The target is a putative acyl carrier protein from bacteria.

Target sequence: MELHERLEALFREVFDDERLVLTDETTARDISKWDSLAHINLMFSLEQAFGVRFKGNELADMKNIGELKAFLQAQQLR

Starting minibinder sequence: SLDARVAGLLENIVARVARAGYSPEVVREFRRRLKRDKTDEVRDIVQGNWPGEAFRRVMDLIDDLPEEILNQ

Every structure and binding effect described here comes from prediction rather than measurement.

Problem: I need a binder at least as good as the starting design. Does changing Leu9 to Tyr, in the binder's first helix, clear that bar?

Solution: No, it is predicted to fall far short. Leu9 rests against the target's Leu37 and Ile40, a natural match of nonpolar side chains. With tyrosine, no reliable bound arrangement emerges. Its larger ring and polar hydroxyl may fit this patch poorly.

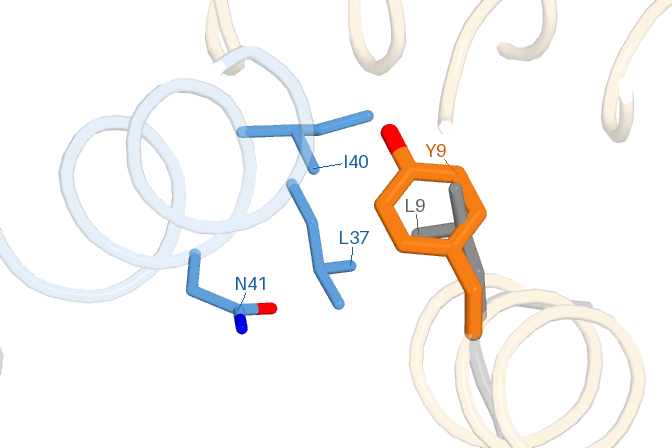
Leu9 to Tyr on the earlier pose, with the old side chain gray, the new one orange, and target Leu37, Ile40 and Asn41 blue. Throughout, dashed lines are the polar contacts of just the one model drawn; the description keeps to bonds found in a majority of the models.

Problem: Up, down or flat: where does binding go when the binder changes Arg16 to Leu in helix 1 and Pro51 to Thr in helix 3?

Solution: Sharply down, in the prediction. Arg16 lies against target Phe44 and forms a salt bridge with target Glu47, although it sits near the like charge of target Arg53. Pro51 touches target His39. The candidate cannot be placed with confidence, and either replacement could be responsible.

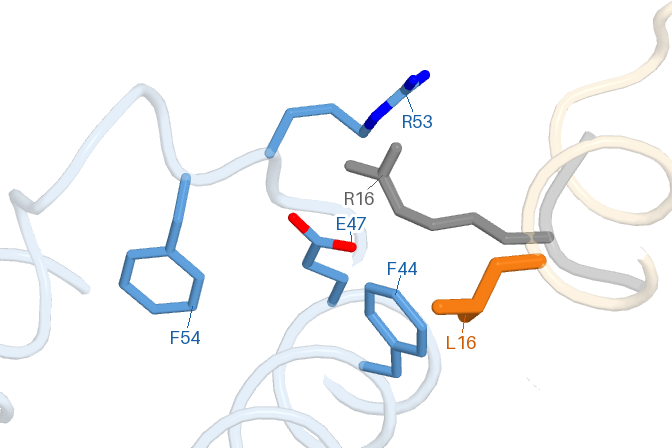
Arg16 to Leu on the earlier pose, with target Phe44, Glu47, Arg53 and Phe54.

Problem: In your view, is changing the binder's Arg16 to Ser a gain or a loss for binding?

Solution: Seemingly a loss, as modelled. The binder's position becomes uncertain. Serine is short and neutral, so it probably can neither cover target Phe44 nor replace the charge pairing with target Glu47.

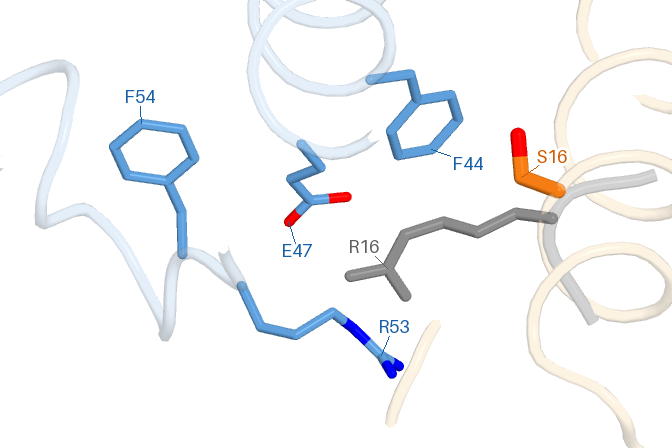
Arg16 to Ser on the earlier pose, beside target Phe44, Glu47, Arg53 and Phe54.

Problem: Can changing the binder's Arg16 to Tyr be regarded as beneficial for engaging the target?

Solution: No, it is predicted to be detrimental. An aromatic ring could in principle lie against target Phe44, but no dependable complex appears. Bulk without arginine's positive charge seems insufficient here.

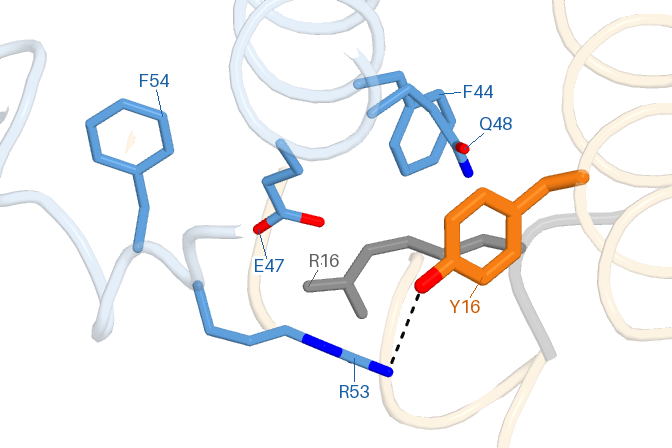
Arg16 to Tyr, with target Phe44, Glu47, Gln48, Arg53 and Phe54.

Problem: What's the binding verdict on Ile45 to Leu, in the binder's second helix?

Solution: Unfavorable, with weaker predicted binding. Ile45 touches target Ser36, whereas the leucine candidate has no settled placement. The two side chains are equal in size and differ in where they branch, so shape may matter, but the contacts do not explain the loss.

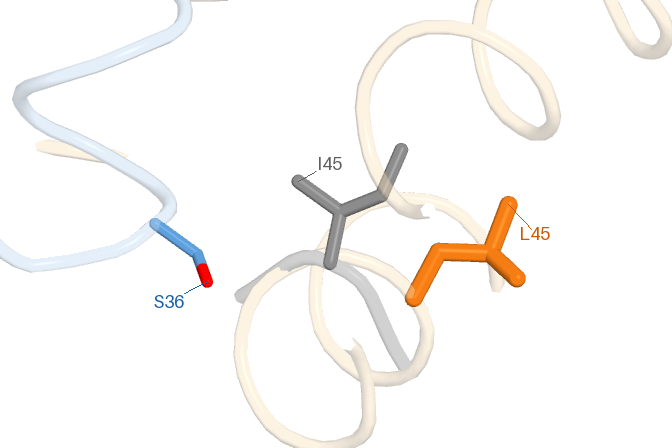
Ile45 to Leu, with target Ser36.

Problem: I need to match or beat the best design so far, still the starting one. Does changing the binder's Arg16 to Pro manage that?

Solution: No, it misses by a wide predicted margin. No trustworthy bound structure results. Proline lacks the reach and charge that arginine offers target Phe44 and Glu47, and with no backbone amide hydrogen it may also disrupt helix 1.

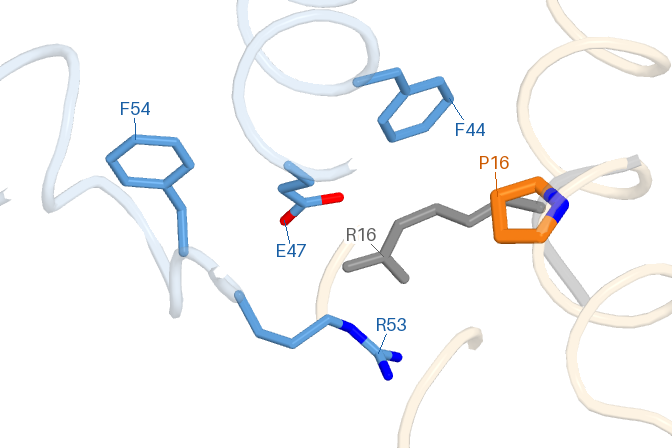
Arg16 to Pro on the earlier pose, near target Phe44, Glu47, Arg53 and Phe54.

Problem: Answer with up, down or flat: how is binding affected by changing the binder's Arg16 to Lys along with Phe55 to Trp in helix 3?

Solution: Far down, by the prediction. Phe55 nestles among the target's His39, Ile40 and Met43, and the new side chains cannot be located reliably. Lysine keeps the charge but lacks arginine's flat, hydrogen-bonding tip, while tryptophan stays aromatic but needs more room. Their effects cannot be separated.

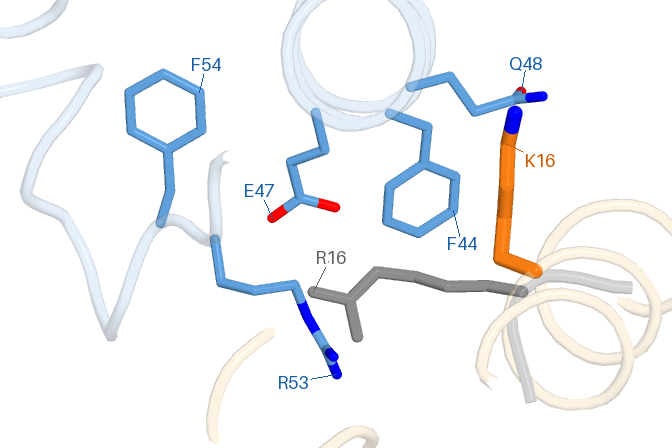
Arg16 to Lys on the earlier pose, with target Phe44, Glu47, Gln48, Arg53 and Phe54.

Problem: Would you call Ala20 to Asp, in the binder's first helix, a gain or a loss?

Solution: Seemingly a gain in predicted binding. Ala20 has no lasting contact with the target, but Asp20 forms a salt bridge with target Arg53. Sitting a helical turn from binder Arg16, the negative charge may also ease the repulsion between those arginines. This candidate becomes the best design so far, and Asp20 is carried forward.

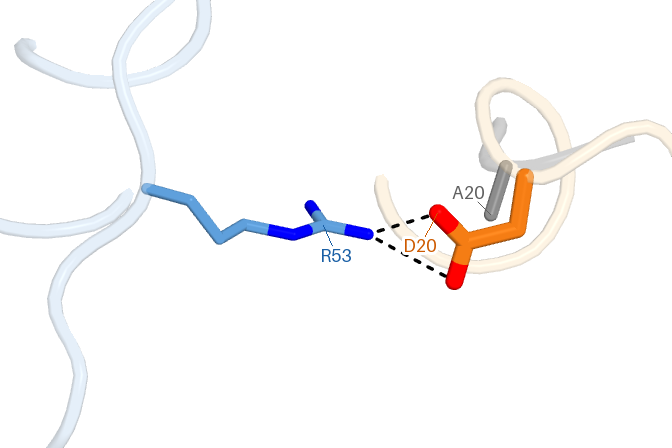
Ala20 to Asp, with target Arg53.

Problem: With Asp20 in place, is changing the binder's Arg16 to Met beneficial?

Solution: No, it is computed to be highly detrimental. Arg16 now leans on both Phe44 and Arg53 of the target while still pairing with its Glu47. Methionine is long and flexible but uncharged, and it leaves the binding mode unresolved. Removing the repulsion from Arg53 apparently does not make up for losing what arginine provides.

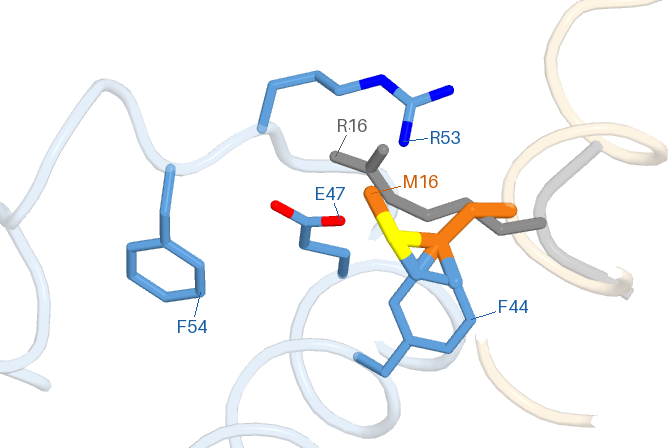
Arg16 to Met, with target Phe44, Glu47, Arg53 and Phe54.

Problem: What's the verdict on changing the binder's Asp20 to Tyr?

Solution: Unfavorable: binding is expected to weaken. Tyr20 lies against target Arg53 in place of the salt bridge, and the binder shifts. Its Arg16 gains a hydrogen bond to the backbone of target Phe54, its Ile45 meets target Ser36, and its Trp50 meets target Trp34. However, binder Arg5 loses a salt bridge with target Asp35 and contact with target Leu37, and binder Asn12 loses its hydrogen bond to target Asn41. The lost interactions seem to be worth more, and Asp20 stays.

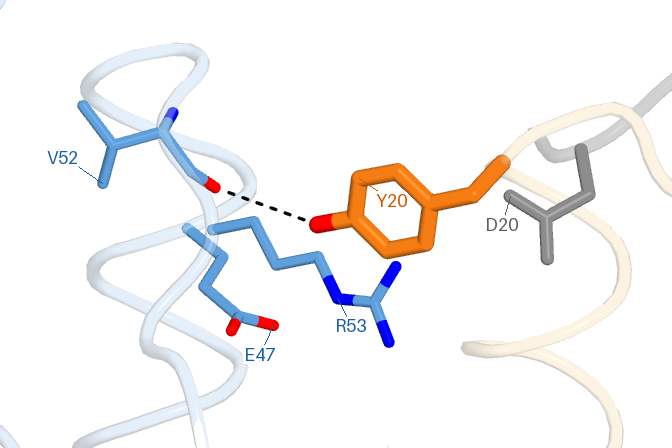
Asp20 to Tyr, with target Glu47, Val52 and Arg53.

Problem: The bar is the best design so far. Does a binder with Arg16 to Leu and Phe55 to Ser clear it?

Solution: No, its predicted binding falls far below. Phe55 at this stage contacts the target's Ile40, Met43, Phe44 and Gly56, a largely nonpolar surface that a small, polar serine is unlikely to cover. Leucine cannot form the salt bridge to target Glu47. No convincing complex emerges, and each replacement's share is unknown.

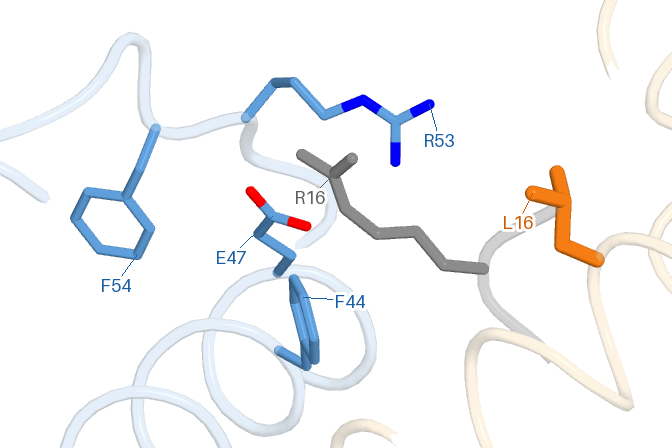
Arg16 to Leu on the earlier pose, beside target Phe44, Glu47, Arg53 and Phe54.

Problem: Does binding go up, go down or stay flat when the binder combines Arg16 to Met with Pro51 to Ala?

Solution: Steeply down, as computed. Pro51 sits against target Ser36 and His39, while the candidate's contacts are uncertain. Methionine at position 16 already causes a large predicted loss alone, so this says little about alanine.

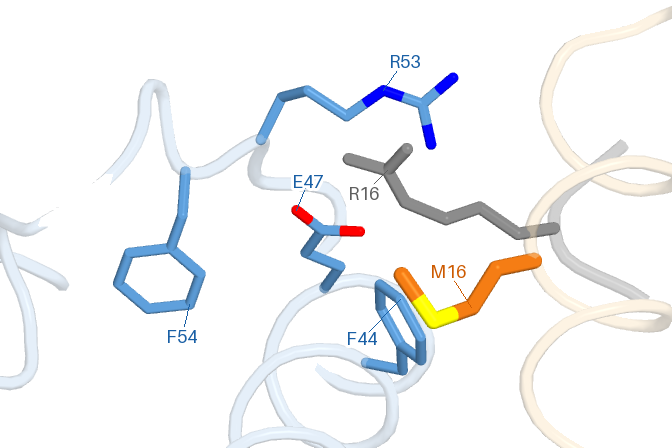
Arg16 to Met on the earlier pose, with target Phe44, Glu47, Arg53 and Phe54.

Problem: Do you expect a gain or a loss from Asn12 to Gln together with Arg16 to Trp, both in the binder's first helix?

Solution: Seemingly a loss, and a large one in the prediction. Asn12 hydrogen-bonds to target Asn41 and, like Arg16, touches target Phe44. The candidate finds no clear seat on the target. A longer amide could misalign that bond, and tryptophan gives up the charge, but neither effect is isolated.

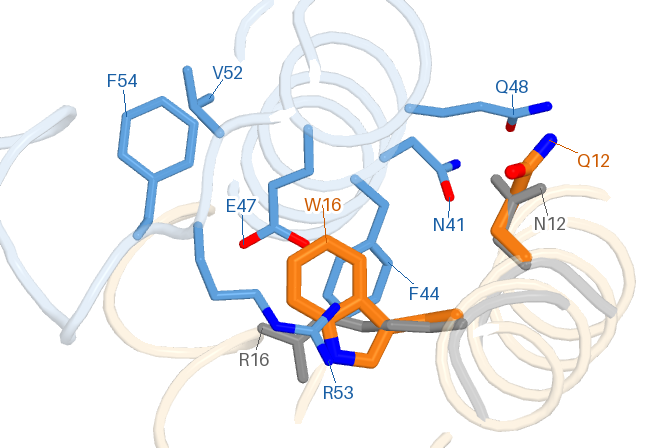
Asn12 to Gln and Arg16 to Trp on the earlier pose, with target Asn41, Phe44, Glu47, Gln48, Val52, Arg53 and Phe54.

Problem: Does the binder benefit from Lys35 to Phe in helix 2, combined with Trp50 to Ser in the following loop?

Solution: Yes, the pair is predicted to be beneficial. Binder position 35 makes no steady target contact before or after. Trp50 only grazes target Ser36, whereas Ser50 makes a backbone hydrogen bond with it. A smaller side chain may let the loop settle, though Phe35 could contribute indirectly. Both replacements pass into the best design so far.

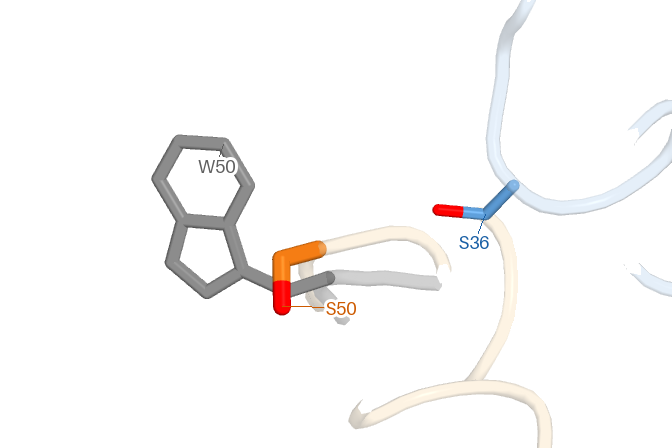
Trp50 to Ser, with target Ser36.

Problem: What's the binding verdict on changing the binder's Arg16 to Asp?

Solution: Unfavorable, with much weaker predicted binding. The bound arrangement becomes unreliable. Aspartate might attract target Arg53, but it would probably repel target Glu47 and cover little of target Phe44. A charge that suits position 20 need not suit a site one turn away.

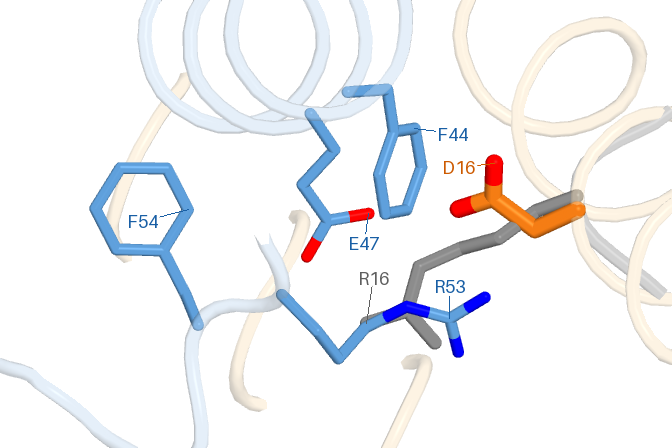
Arg16 to Asp on the earlier pose, near target Phe44, Glu47, Arg53 and Phe54.

Problem: I need a candidate at least as good as the best design so far. Does Pro66 to Val, in the binder's third helix, qualify?

Solution: Yes, and it surpasses it in the prediction. Neither residue makes steady contact with the target. Elsewhere, binder Arg16 stops leaning on target Arg53, and binder Arg19 comes near that same positive residue. These changes do not explain the gain, although removing a proline may steady the helix. Val66 is kept.

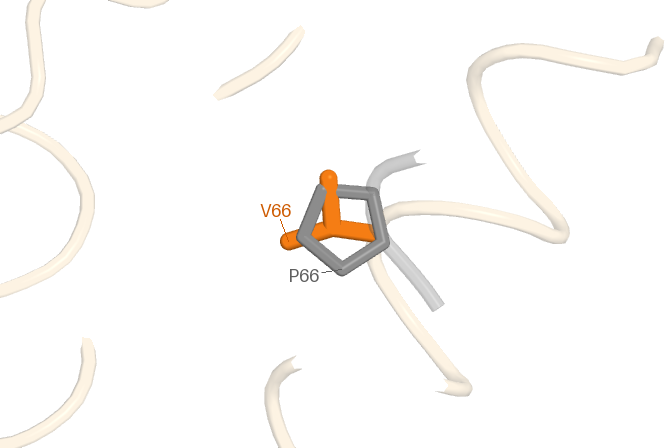
Pro66 to Val, with no target residue near enough to draw.

Problem: Up, down or flat: how does Ile69 to Val, also in the binder's third helix, affect binding?

Solution: Essentially flat, as modelled. Neither side chain engages the target consistently, which may be why trimming a carbon matters little. Ile69 stays.

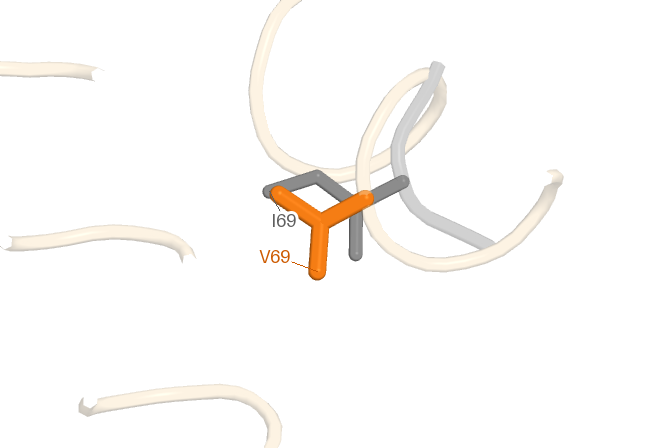
Ile69 to Val, with no target residue near enough to draw.

The best design overall carries Ala20 to Asp, Lys35 to Phe, Trp50 to Ser and Pro66 to Val. It is predicted to bind far better than the start, with a confidently modelled interface.

Final sequence: SLDARVAGLLENIVARVARDGYSPEVVREFRRRLFRDKTDEVRDIVQGNSPGEAFRRVMDLIDDLVEEILNQ

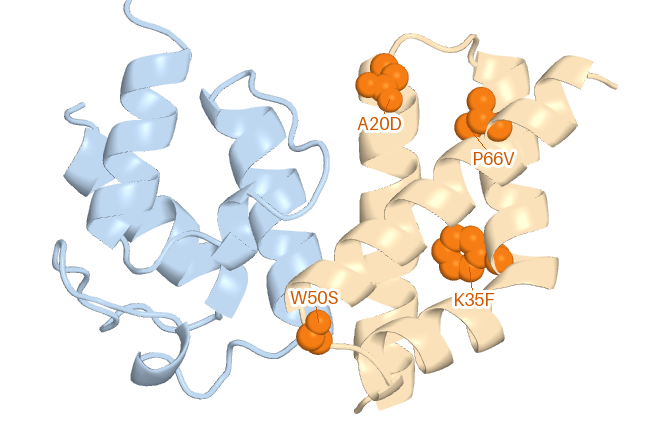
The final complex, with the target pale blue, the binder pale orange and the side chains that differ from the start as orange spheres.

The predictions favor a binder that covers the target's Leu37, Ile40, Met43 and Phe44 with nonpolar side chains. Binder Leu9, Ile13, Val46, Phe55, Val58 and Met59 supply that cover, while Pro51 rests on target Ser36 and His39, and binder Asn49 makes a backbone hydrogen bond to that serine.

They also favor matched polar partners along the binder's first helix: Arg5 for target Asp35, Asn12 for target Asn41, Arg16 for target Glu47, Arg19 for target Gln48 and Asp20 for target Arg53. The best-supported choices are arginine at 16 and aspartate at 20. Val66 is preferred to proline, and Phe35 and Ser50 are supported only as a pair.

The predictions argue against replacing Arg16, placing tyrosine at binder position 9 or 20, and exchanging Ile45 for leucine. Binder Asn12, Pro51 and Phe55 change only alongside Arg16, so the case for keeping them rests on their modelled contacts.